Engineer: The target is a bacterial DUF1048 domain-containing protein: MNGKREWRSLEKRAKVLPHDYKVAYDEIKQYIWKSSGVSTIDVFKFLLDMFEEGAASNKKVLDITGSDVAAFCDELVRGEQSYFEDCRKKLNKNIAKKLDK

The starting nanobody, numbered sequentially along its chain, is: QVQLVESGGGLVQAGDSLRVSCAGSGFTFILYIMGWFRQAPGKEREFVASIRGFTTTNYADSVRGRFTISRDNAESMMYLQMNSLKPEDTAVYYCAAVTARPRTILYPEDVQYWGQGTQVTVSS

Backbone model:
Amino acid sequence: MNGKREWRSLEKRAKVLPHDYKVAYDEIKQYIWKSSGVSTIDVFKFLLDMFEEGAASNKKVLDITGSDVAAFCDELVRGEQSYFEDCRKKLNKNIAKKLDK
Amino acid sequence: QVQLVESGGGLVQAGDSLRVSCAGSGFTFILYIMGWFRQAPGKEREFVASIRGFTTTNYADSVRGRFTISRDNAESMMYLQMNSLKPEDTAVYYCAAVTARPRTILYPEDVQYWGQGTQVTVSS
Repeated sequence: MNGKREWRSLEKRAKVLPHDYKVAYDEIKQYIWKSSGVSTIDVFKFLLDMFEEGAASNKKVLDITGSDVAAFCDELVRGEQSYFEDCRKKLNKNIAKKLDK
Repeated sequence: QVQLVESGGGLVQAGDSLRVSCAGSGFTFILYIMGWFRQAPGKEREFVASIRGFTTTNYADSVRGRFTISRDNAESMMYLQMNSLKPEDTAVYYCAAVTARPRTILYPEDVQYWGQGTQVTVSS
């Protein structure tokens, strides 16, 4: 399935990051899995996009995440939860609209 | 506490350039899709431009090729460089933000946070 292929693609992208970025990516991945459970692949795609662009711009990892990396991760995951809340609101709105005569 | 503060608006003549800025605080800038909307008198607020990550941009057709959105995530700043300004570009320009993934920012209802706006006036 596309998900398995995408995970392999992400791991290949992570493997060629500069050392400090690779270390941070691996630690963040473990943190998110341990502290918040399973997140979607799109969270890690976004993280890699940020790290690749940061590395290409000669930024340090902490220039992207700030020194409180756990707070950065919590905010990243909170964005995913906010999306699900929007989806809940949209479902309720669409049902109400379509059942209105 | 999330705050967005626009600056750099003003009165210019048609054909001029102007750069407006948005300063963000209270959130991690890179995690948000940032955007510009504008509202002319008597009209609804409309999408102008958005930027996701460092370089992924989208523009309304009416400004494409003339306006350039950019961001400095380290300084929590977003910019809109407006070239070849026209009288129809006259509006209050609003900074906008929404947490990324998998969202877009195309309509006012997509926006989580708004700035107070900065007036841009283009005289003919």

Analyst: All structures here are computed, and each change's effect is inferred from those predictions rather than measured.

Engineer: The first trial is p.Phe54Asn in the binder's CDR2. The phenylalanine packs against target Glu53 and Gly54, with a backbone hydrogen bond to Glu53. What happens?

Analyst: The variant is expected to be a weaker binder, and it has no reliable pose. Asparagine may be too small to cover that stretch of helix. The starting design remains the reference.

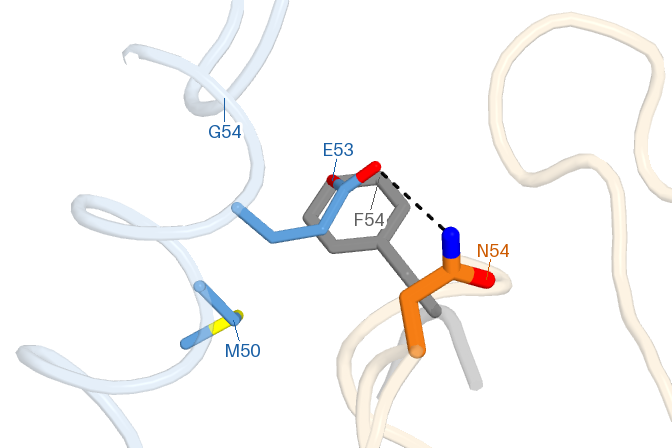
Binder p.Phe54Asn near target Met50, Glu53 and Gly54, with the old side chain gray, the new one orange and target residues blue. Only one of the repeated predictions is pictured each time, with dashes for its possible hydrogen bonds; the text counts only contacts that most of the models share.

Engineer: What about p.Phe54Arg/p.Arg101Leu? Besides the ring, this replaces a CDR3 arginine that forms salt bridges with target Asp42 and Glu80.

Analyst: A weaker binder is expected. The placement is uncertain, and I cannot separate the loss of the ring from the loss of the charge pairs.

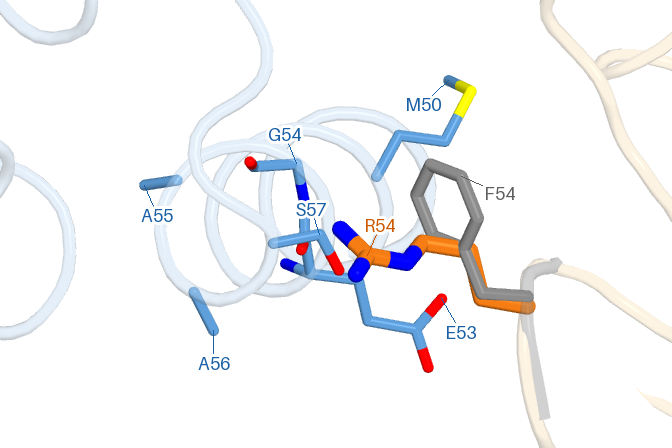
Binder p.Phe54Arg laid onto the reference pose, near target Glu53, Gly54 and Ser57.

Engineer: Next is p.Gly53Leu/p.Pro102Gly. The binder's Gly53 only grazes target Glu53, while its Pro102 rests on target Tyr83.

Analyst: Predicted binding is about unchanged, so the reference stays. Leu53 packs against target Phe46, Met50 and Glu53, but Gly102 hardly reaches Tyr83, and binder Gln112 loses its hydrogen bond to target Ser82. Gains and losses may cancel.

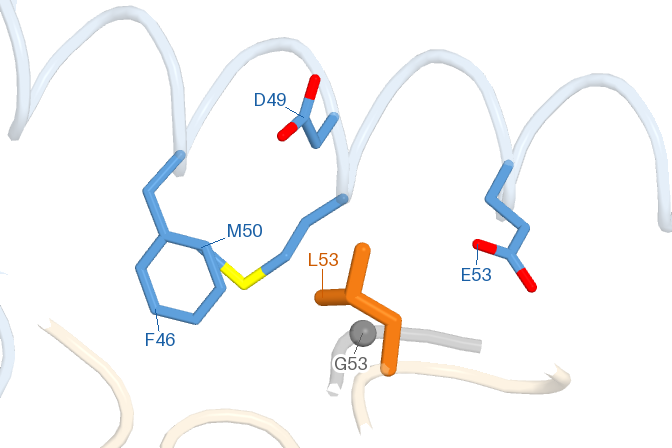
Binder p.Gly53Leu beside target Phe46, Asp49, Met50 and Glu53.

Engineer: Does p.Phe54His, a different ring where phenylalanine meets target Glu53 and Gly54, change things?

Analyst: It is expected to be a weaker binder, with no dependable pose. The smaller, more polar ring perhaps packs less well there.

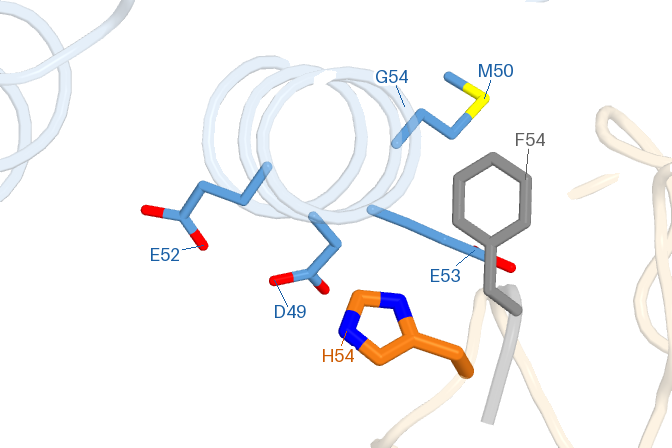
Binder p.Phe54His near target Met50, Glu53 and Gly54.

Engineer: Take p.Pro102Asn/p.Arg103Thr in CDR3. Both original residues lean on target Tyr83, and the arginine pairs with target Asp86.

Analyst: The prediction hardly moves, and the reference is kept. Asn102 only brushes target Asp42 and Lys45, Thr103 has no lasting contact, and binder Arg101 loses its salt bridge to Asp42. That these losses cost so little suggests this edge of the interface is tolerant.

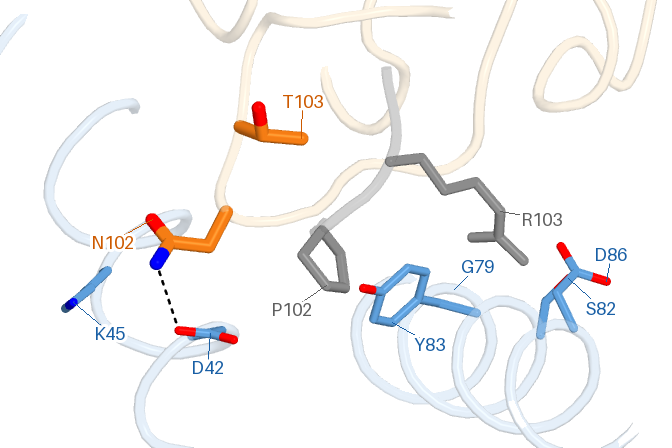
Binder p.Pro102Asn/p.Arg103Thr with target Asp42, Lys45, Tyr83 and Asp86.

Engineer: And p.Leu31Arg/p.Thr55Glu? Leu31 in CDR1 sits among target Phe46, Met50, Phe72, Glu75 and Leu76, and Thr55 in CDR2 hydrogen-bonds to target Glu53.

Analyst: This pair is expected to make a weaker binder. No pose is convincing. Either a charge in a largely hydrophobic pocket or an acid beside another acid could be responsible.

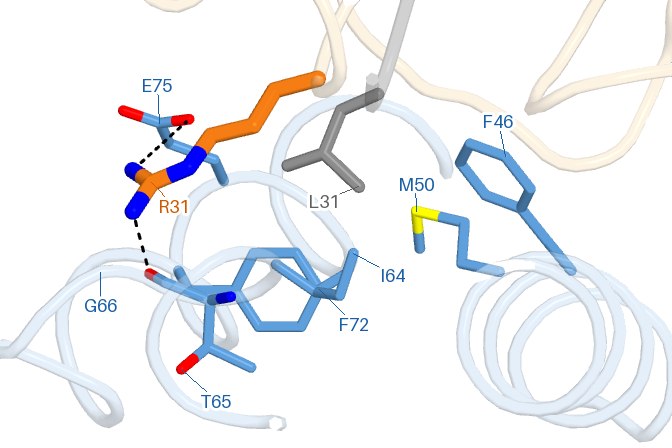
Binder p.Leu31Arg among target Phe46, Met50, Phe72 and Glu75.

Engineer: Now p.Phe54Asn/p.Arg103Gln, replacing the ring against target Glu53 and Gly54 and the arginine against target Tyr83 and Asp86.

Analyst: I expect a weaker binder, again without a settled pose. Asn54 alone does much the same, so Gln103 need not be to blame.

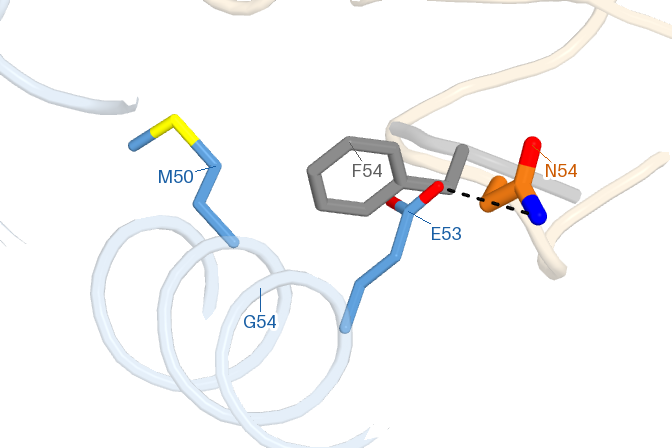
Binder p.Phe54Asn near target Met50, Glu53 and Gly54.

Engineer: How does p.Ile30Leu/p.Tyr32Arg fare? In CDR1, Ile30 lies against target Met50, and Tyr32 just reaches target Glu75.

Analyst: It is predicted to be a weaker binder than the reference. Arginine could in principle pair with that glutamate, but the pose is too uncertain to explain either replacement's effect.

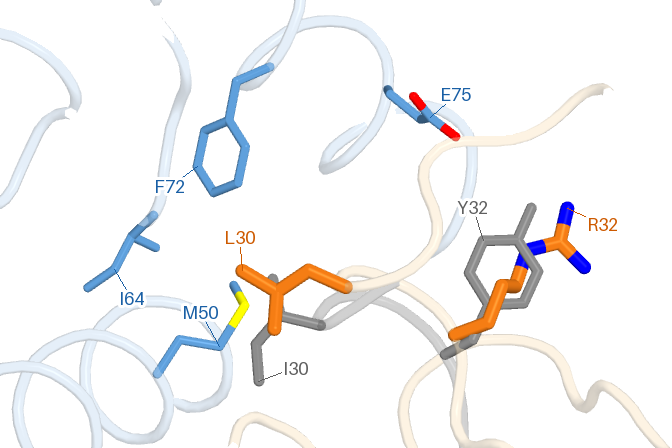
Binder p.Ile30Leu/p.Tyr32Arg with target Met50, Ile64, Phe72 and Glu75.

Engineer: What of p.Phe54Lys, which puts a positive charge where the ring touches target Glu53 and Gly54?

Analyst: The expectation is a weaker binder, with no trustworthy placement. An opposite charge near the glutamate apparently cannot make up for the ring on its own.

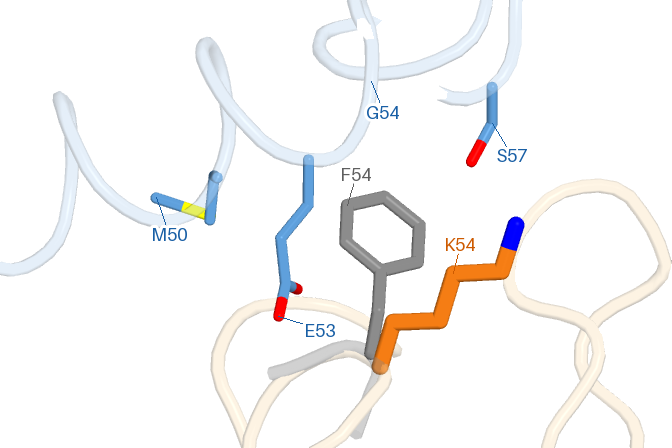
Binder p.Phe54Lys laid onto the reference pose, near target Glu53, Gly54 and Ser57.

Engineer: Consider p.Gly53Leu/p.Phe54Arg. The binder's glycine skims target Glu53, and its phenylalanine covers target Glu53 and Gly54.

Analyst: This is expected to be a stronger binder and becomes the reference. Leu53 packs on target Phe46, Asp49 and Met50. Arg54 keeps the packing and backbone bond to target Glu53 and adds a hydrogen bond to target Ser57. Binder Tyr32 now bonds to target Glu75, although binder Leu31 leaves Phe46, and Thr55 and Gln112 lose their hydrogen bonds. Leucine may anchor the loop so that arginine becomes useful, but neither replacement is tested alone.

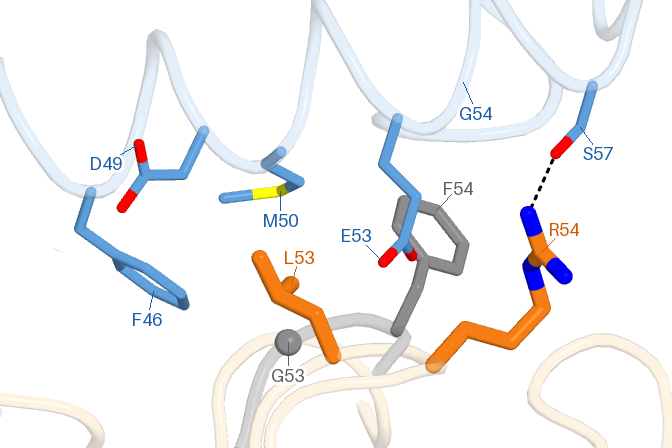
Binder p.Gly53Leu/p.Phe54Arg with target Phe46, Asp49, Met50, Glu53 and Ser57.

Engineer: From that reference, what does p.Leu53Arg do to the leucine's spot against target Phe46, Asp49 and Met50?

Analyst: A much weaker binder is expected, and its pose is unresolved. Despite the acids nearby, a long charged side chain probably fits poorly against phenylalanine and methionine.

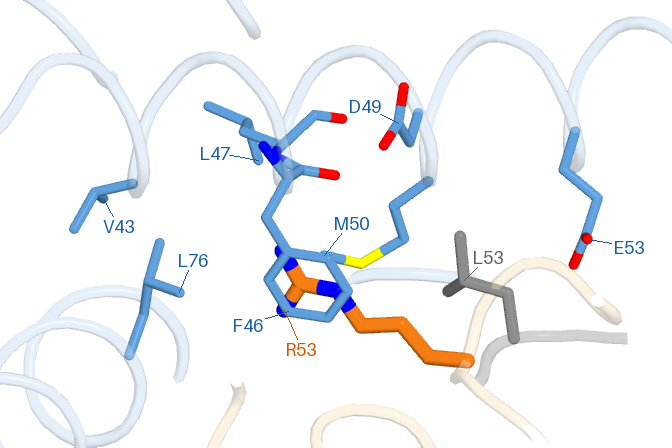
Binder p.Leu53Arg laid onto the reference pose, near target Phe46, Asp49 and Met50.

Engineer: Then comes p.Ile30Leu alone. The isoleucine now contacts target Met50 and Ile64.

Analyst: It is expected to be a far weaker binder, with no clear pose. The two residues are isomers, so shape is the likely issue. Isoleucine branches nearer the backbone, which may suit this surface or help hold CDR1 in place.

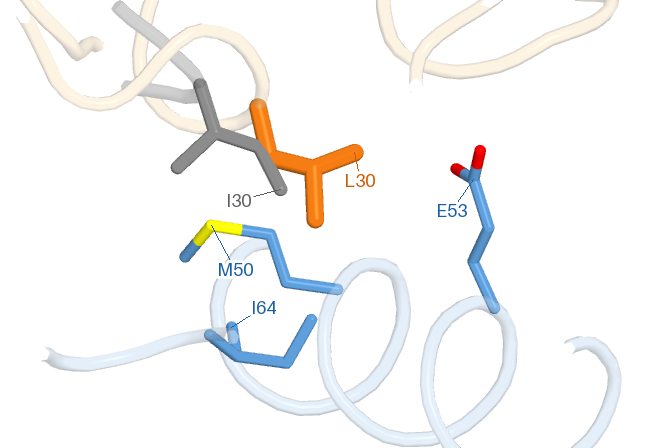
Binder p.Ile30Leu near target Met50, Glu53 and Ile64.

Engineer: And p.Phe27Tyr/p.Leu31Val, both in CDR1? Phe27 has only slight contact with target Glu75, while Leu31 nestles against target Met50, Phe72, Glu75 and Leu76.

Analyst: Together they give what is predicted to be a much weaker binder. The docking is uncertain. Valine may be too short for the pocket, though the tyrosine's added hydroxyl could also matter.

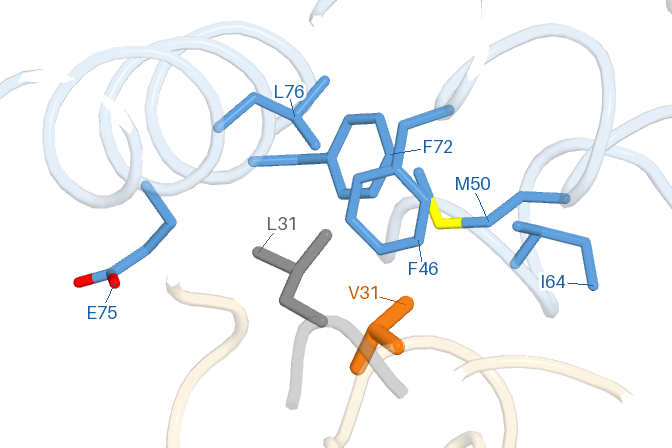
Binder p.Leu31Val among target Phe46, Met50, Phe72 and Leu76.

Engineer: What about p.Arg101Leu by itself? The arginine forms salt bridges with target Asp42 and Glu80 and packs against Glu80 and Tyr83.

Analyst: A stronger binder is expected, and it takes over as the reference. Leu101 lies against target Asp42, Val43, Phe46, Leu76 and Glu80. Binder Pro102 gains packing on target Tyr83 and Arg103 a salt bridge to target Asp86, while Tyr32 loses its hydrogen bond. Covering the hydrophobic patch between the acids seems worth more than pairing with them. The earlier trial combining Leu101 with Arg54 lacks Leu53, which suggests that leucine supports this combination.

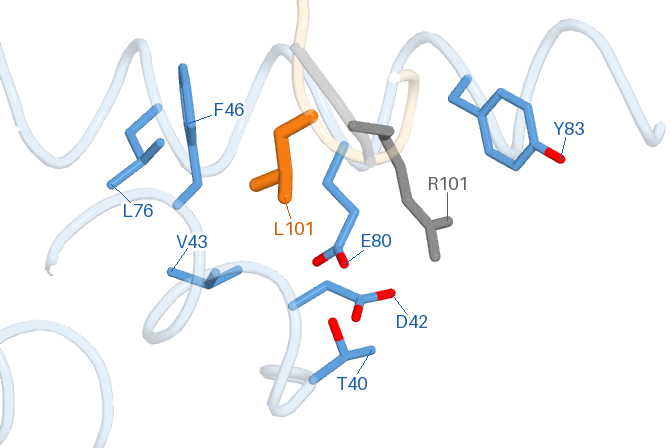
Binder p.Arg101Leu with target Asp42, Val43, Phe46, Leu76 and Glu80.

Engineer: Next, p.Arg52Gln in CDR2. This arginine rests on target Phe46 and pairs with target Asp49.

Analyst: The variant is expected to be a far weaker binder. Gln52 still touches Phe46, but the salt bridge is gone. Binder Thr99 also loses its bond to the backbone of target Gly79, and Leu101 slips off target Leu76. The charge pair probably helps position the wider interface.

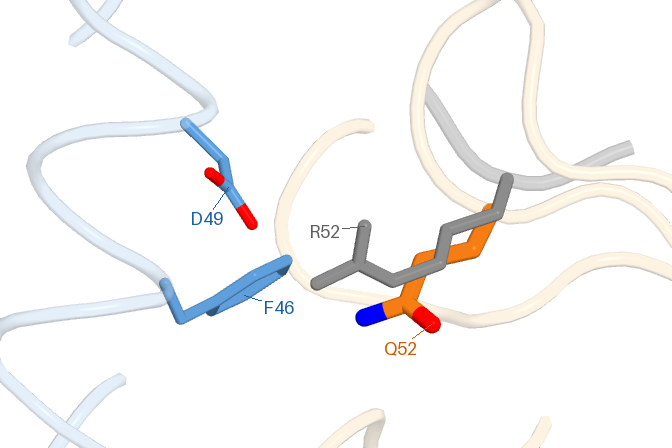
Binder p.Arg52Gln beside target Phe46 and Asp49.

Engineer: How about p.Leu31Phe, a larger hydrophobic residue where leucine meets target Met50, Phe72, Glu75 and Leu76?

Analyst: I expect a much weaker binder, and no pose is credible. The rigid ring likely crowds a pocket that leucine already fills.

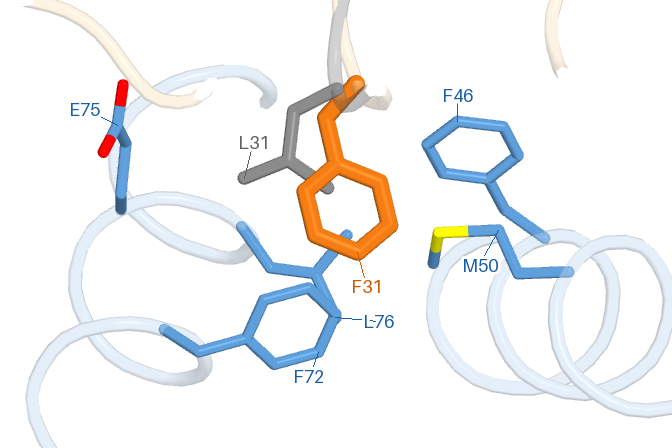
Binder p.Leu31Phe laid onto the reference pose, among target Met50, Phe72, Glu75 and Leu76.

Engineer: Take p.Thr99His/p.Pro102Gly in CDR3. Thr99 packs on target Gly79 and bonds to its backbone, and Pro102 sits on target Tyr83.

Analyst: This is expected to be a stronger binder, so it is the new reference. His99 hydrogen-bonds to the backbone of target Glu75 and packs on Leu76 and Gly79, while Gly102 only skims target Asp42 and Tyr83. Binder Leu31 regains target Phe46, Leu101 trades Leu76 for Gly79, and Leu53 leaves target Met50. Histidine's reach and glycine's flexibility might both help, and their effects cannot be separated.

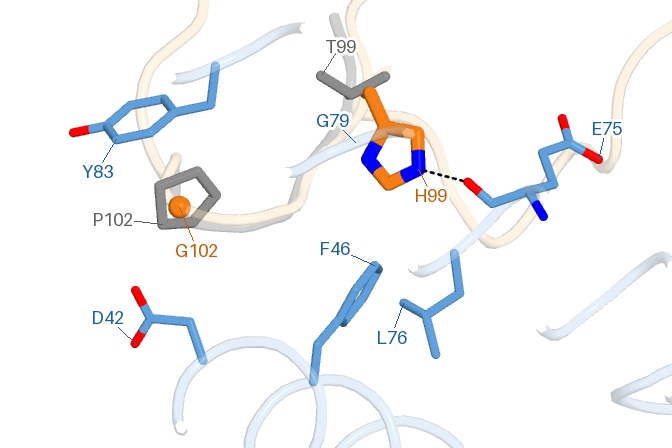
Binder p.Thr99His/p.Pro102Gly with target Glu75, Leu76, Gly79 and Tyr83.

Engineer: What follows from p.Tyr32Trp/p.Leu53Pro? Tyr32 lightly touches target Glu75, and Leu53 packs against target Phe46 and Asp49.

Analyst: The prediction is a much weaker binder. Trp32 hydrogen-bonds to Glu75, but Pro53 holds no steady contact. Binder Arg52 loses both Phe46 and Asp49, and Arg54 loses its backbone bond to target Glu53. Proline may distort CDR2, though the tryptophan could contribute.

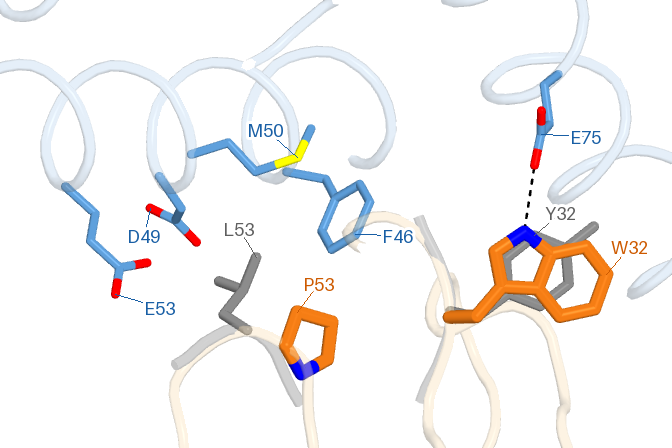
Binder p.Tyr32Trp/p.Leu53Pro with target Phe46, Asp49, Glu53 and Glu75.

Engineer: And p.Arg54Phe/p.Leu101Arg, restoring the starting residues? Arg54 bonds to target Glu53 and Ser57, and Leu101 covers target Asp42, Val43, Phe46, Gly79 and Glu80.

Analyst: A far weaker binder is expected, so the reference stands. Phe54 keeps the backbone bond and packs on target Glu53, Gly54, Lys59 and Ile64, and binder Leu53 and Thr56 gain contacts. Arg101 lies on target Asp42, Val43 and Phe46 and bonds to Thr40 and the Val77 backbone, but makes no salt bridge. An unpaired charge on that patch may be costly, though the contacts alone do not explain so large a drop.

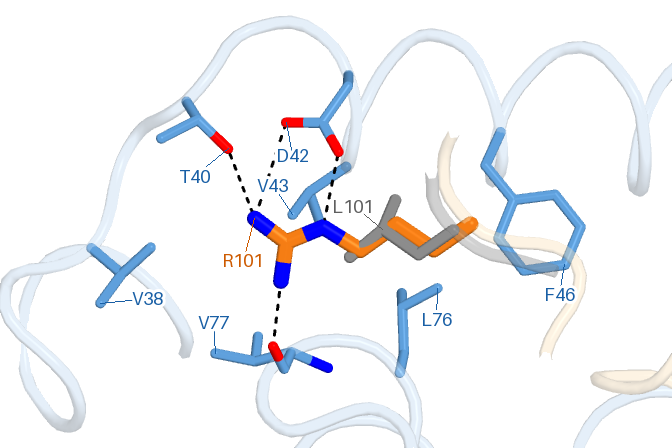
Binder p.Leu101Arg with target Thr40, Asp42, Val43, Phe46 and Val77.

Engineer: Which design is best overall?

Analyst: The one carrying p.Gly53Leu/p.Phe54Arg/p.Thr99His/p.Arg101Leu/p.Pro102Gly, which has a confidently modelled interface and is expected to be a much stronger binder than the start: QVQLVESGGGLVQAGDSLRVSCAGSGFTFILYIMGWFRQAPGKEREFVASIRLRTTTNYADSVRGRFTISRDNAESMMYLQMNSLKPEDTAVYYCAAVHALGRTILYPEDVQYWGQGTQVTVSS

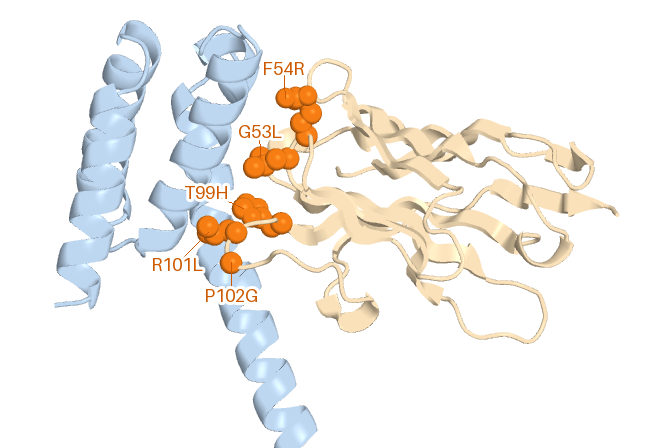
The final complex, with the target pale blue, the binder pale orange and the side chains that differ from the start as orange spheres.

Engineer: So what does this target want from a binder?

Analyst: The predictions favor well-fitted aliphatic side chains on its helical hydrophobic surface around Val43, Phe46, Met50, Ile64, Phe72 and Leu76. On the binder, that means isoleucine at 30 and leucine at 31, 53 and 101. Around them, they favor binder Arg52 paired with target Asp49, Arg54 reaching target Glu53 and Ser57 when Leu53 is present, and His99, alongside Gly102, bonding to the backbone of target Glu75. Binder positions 102 and 103 appear more forgiving.

They disfavor reshaping binder residues 30 and 31, removing the charge at 52, and placing arginine or possibly proline at 53. Nearby target acids are not reason enough to add a positive charge where the surface between them is hydrophobic.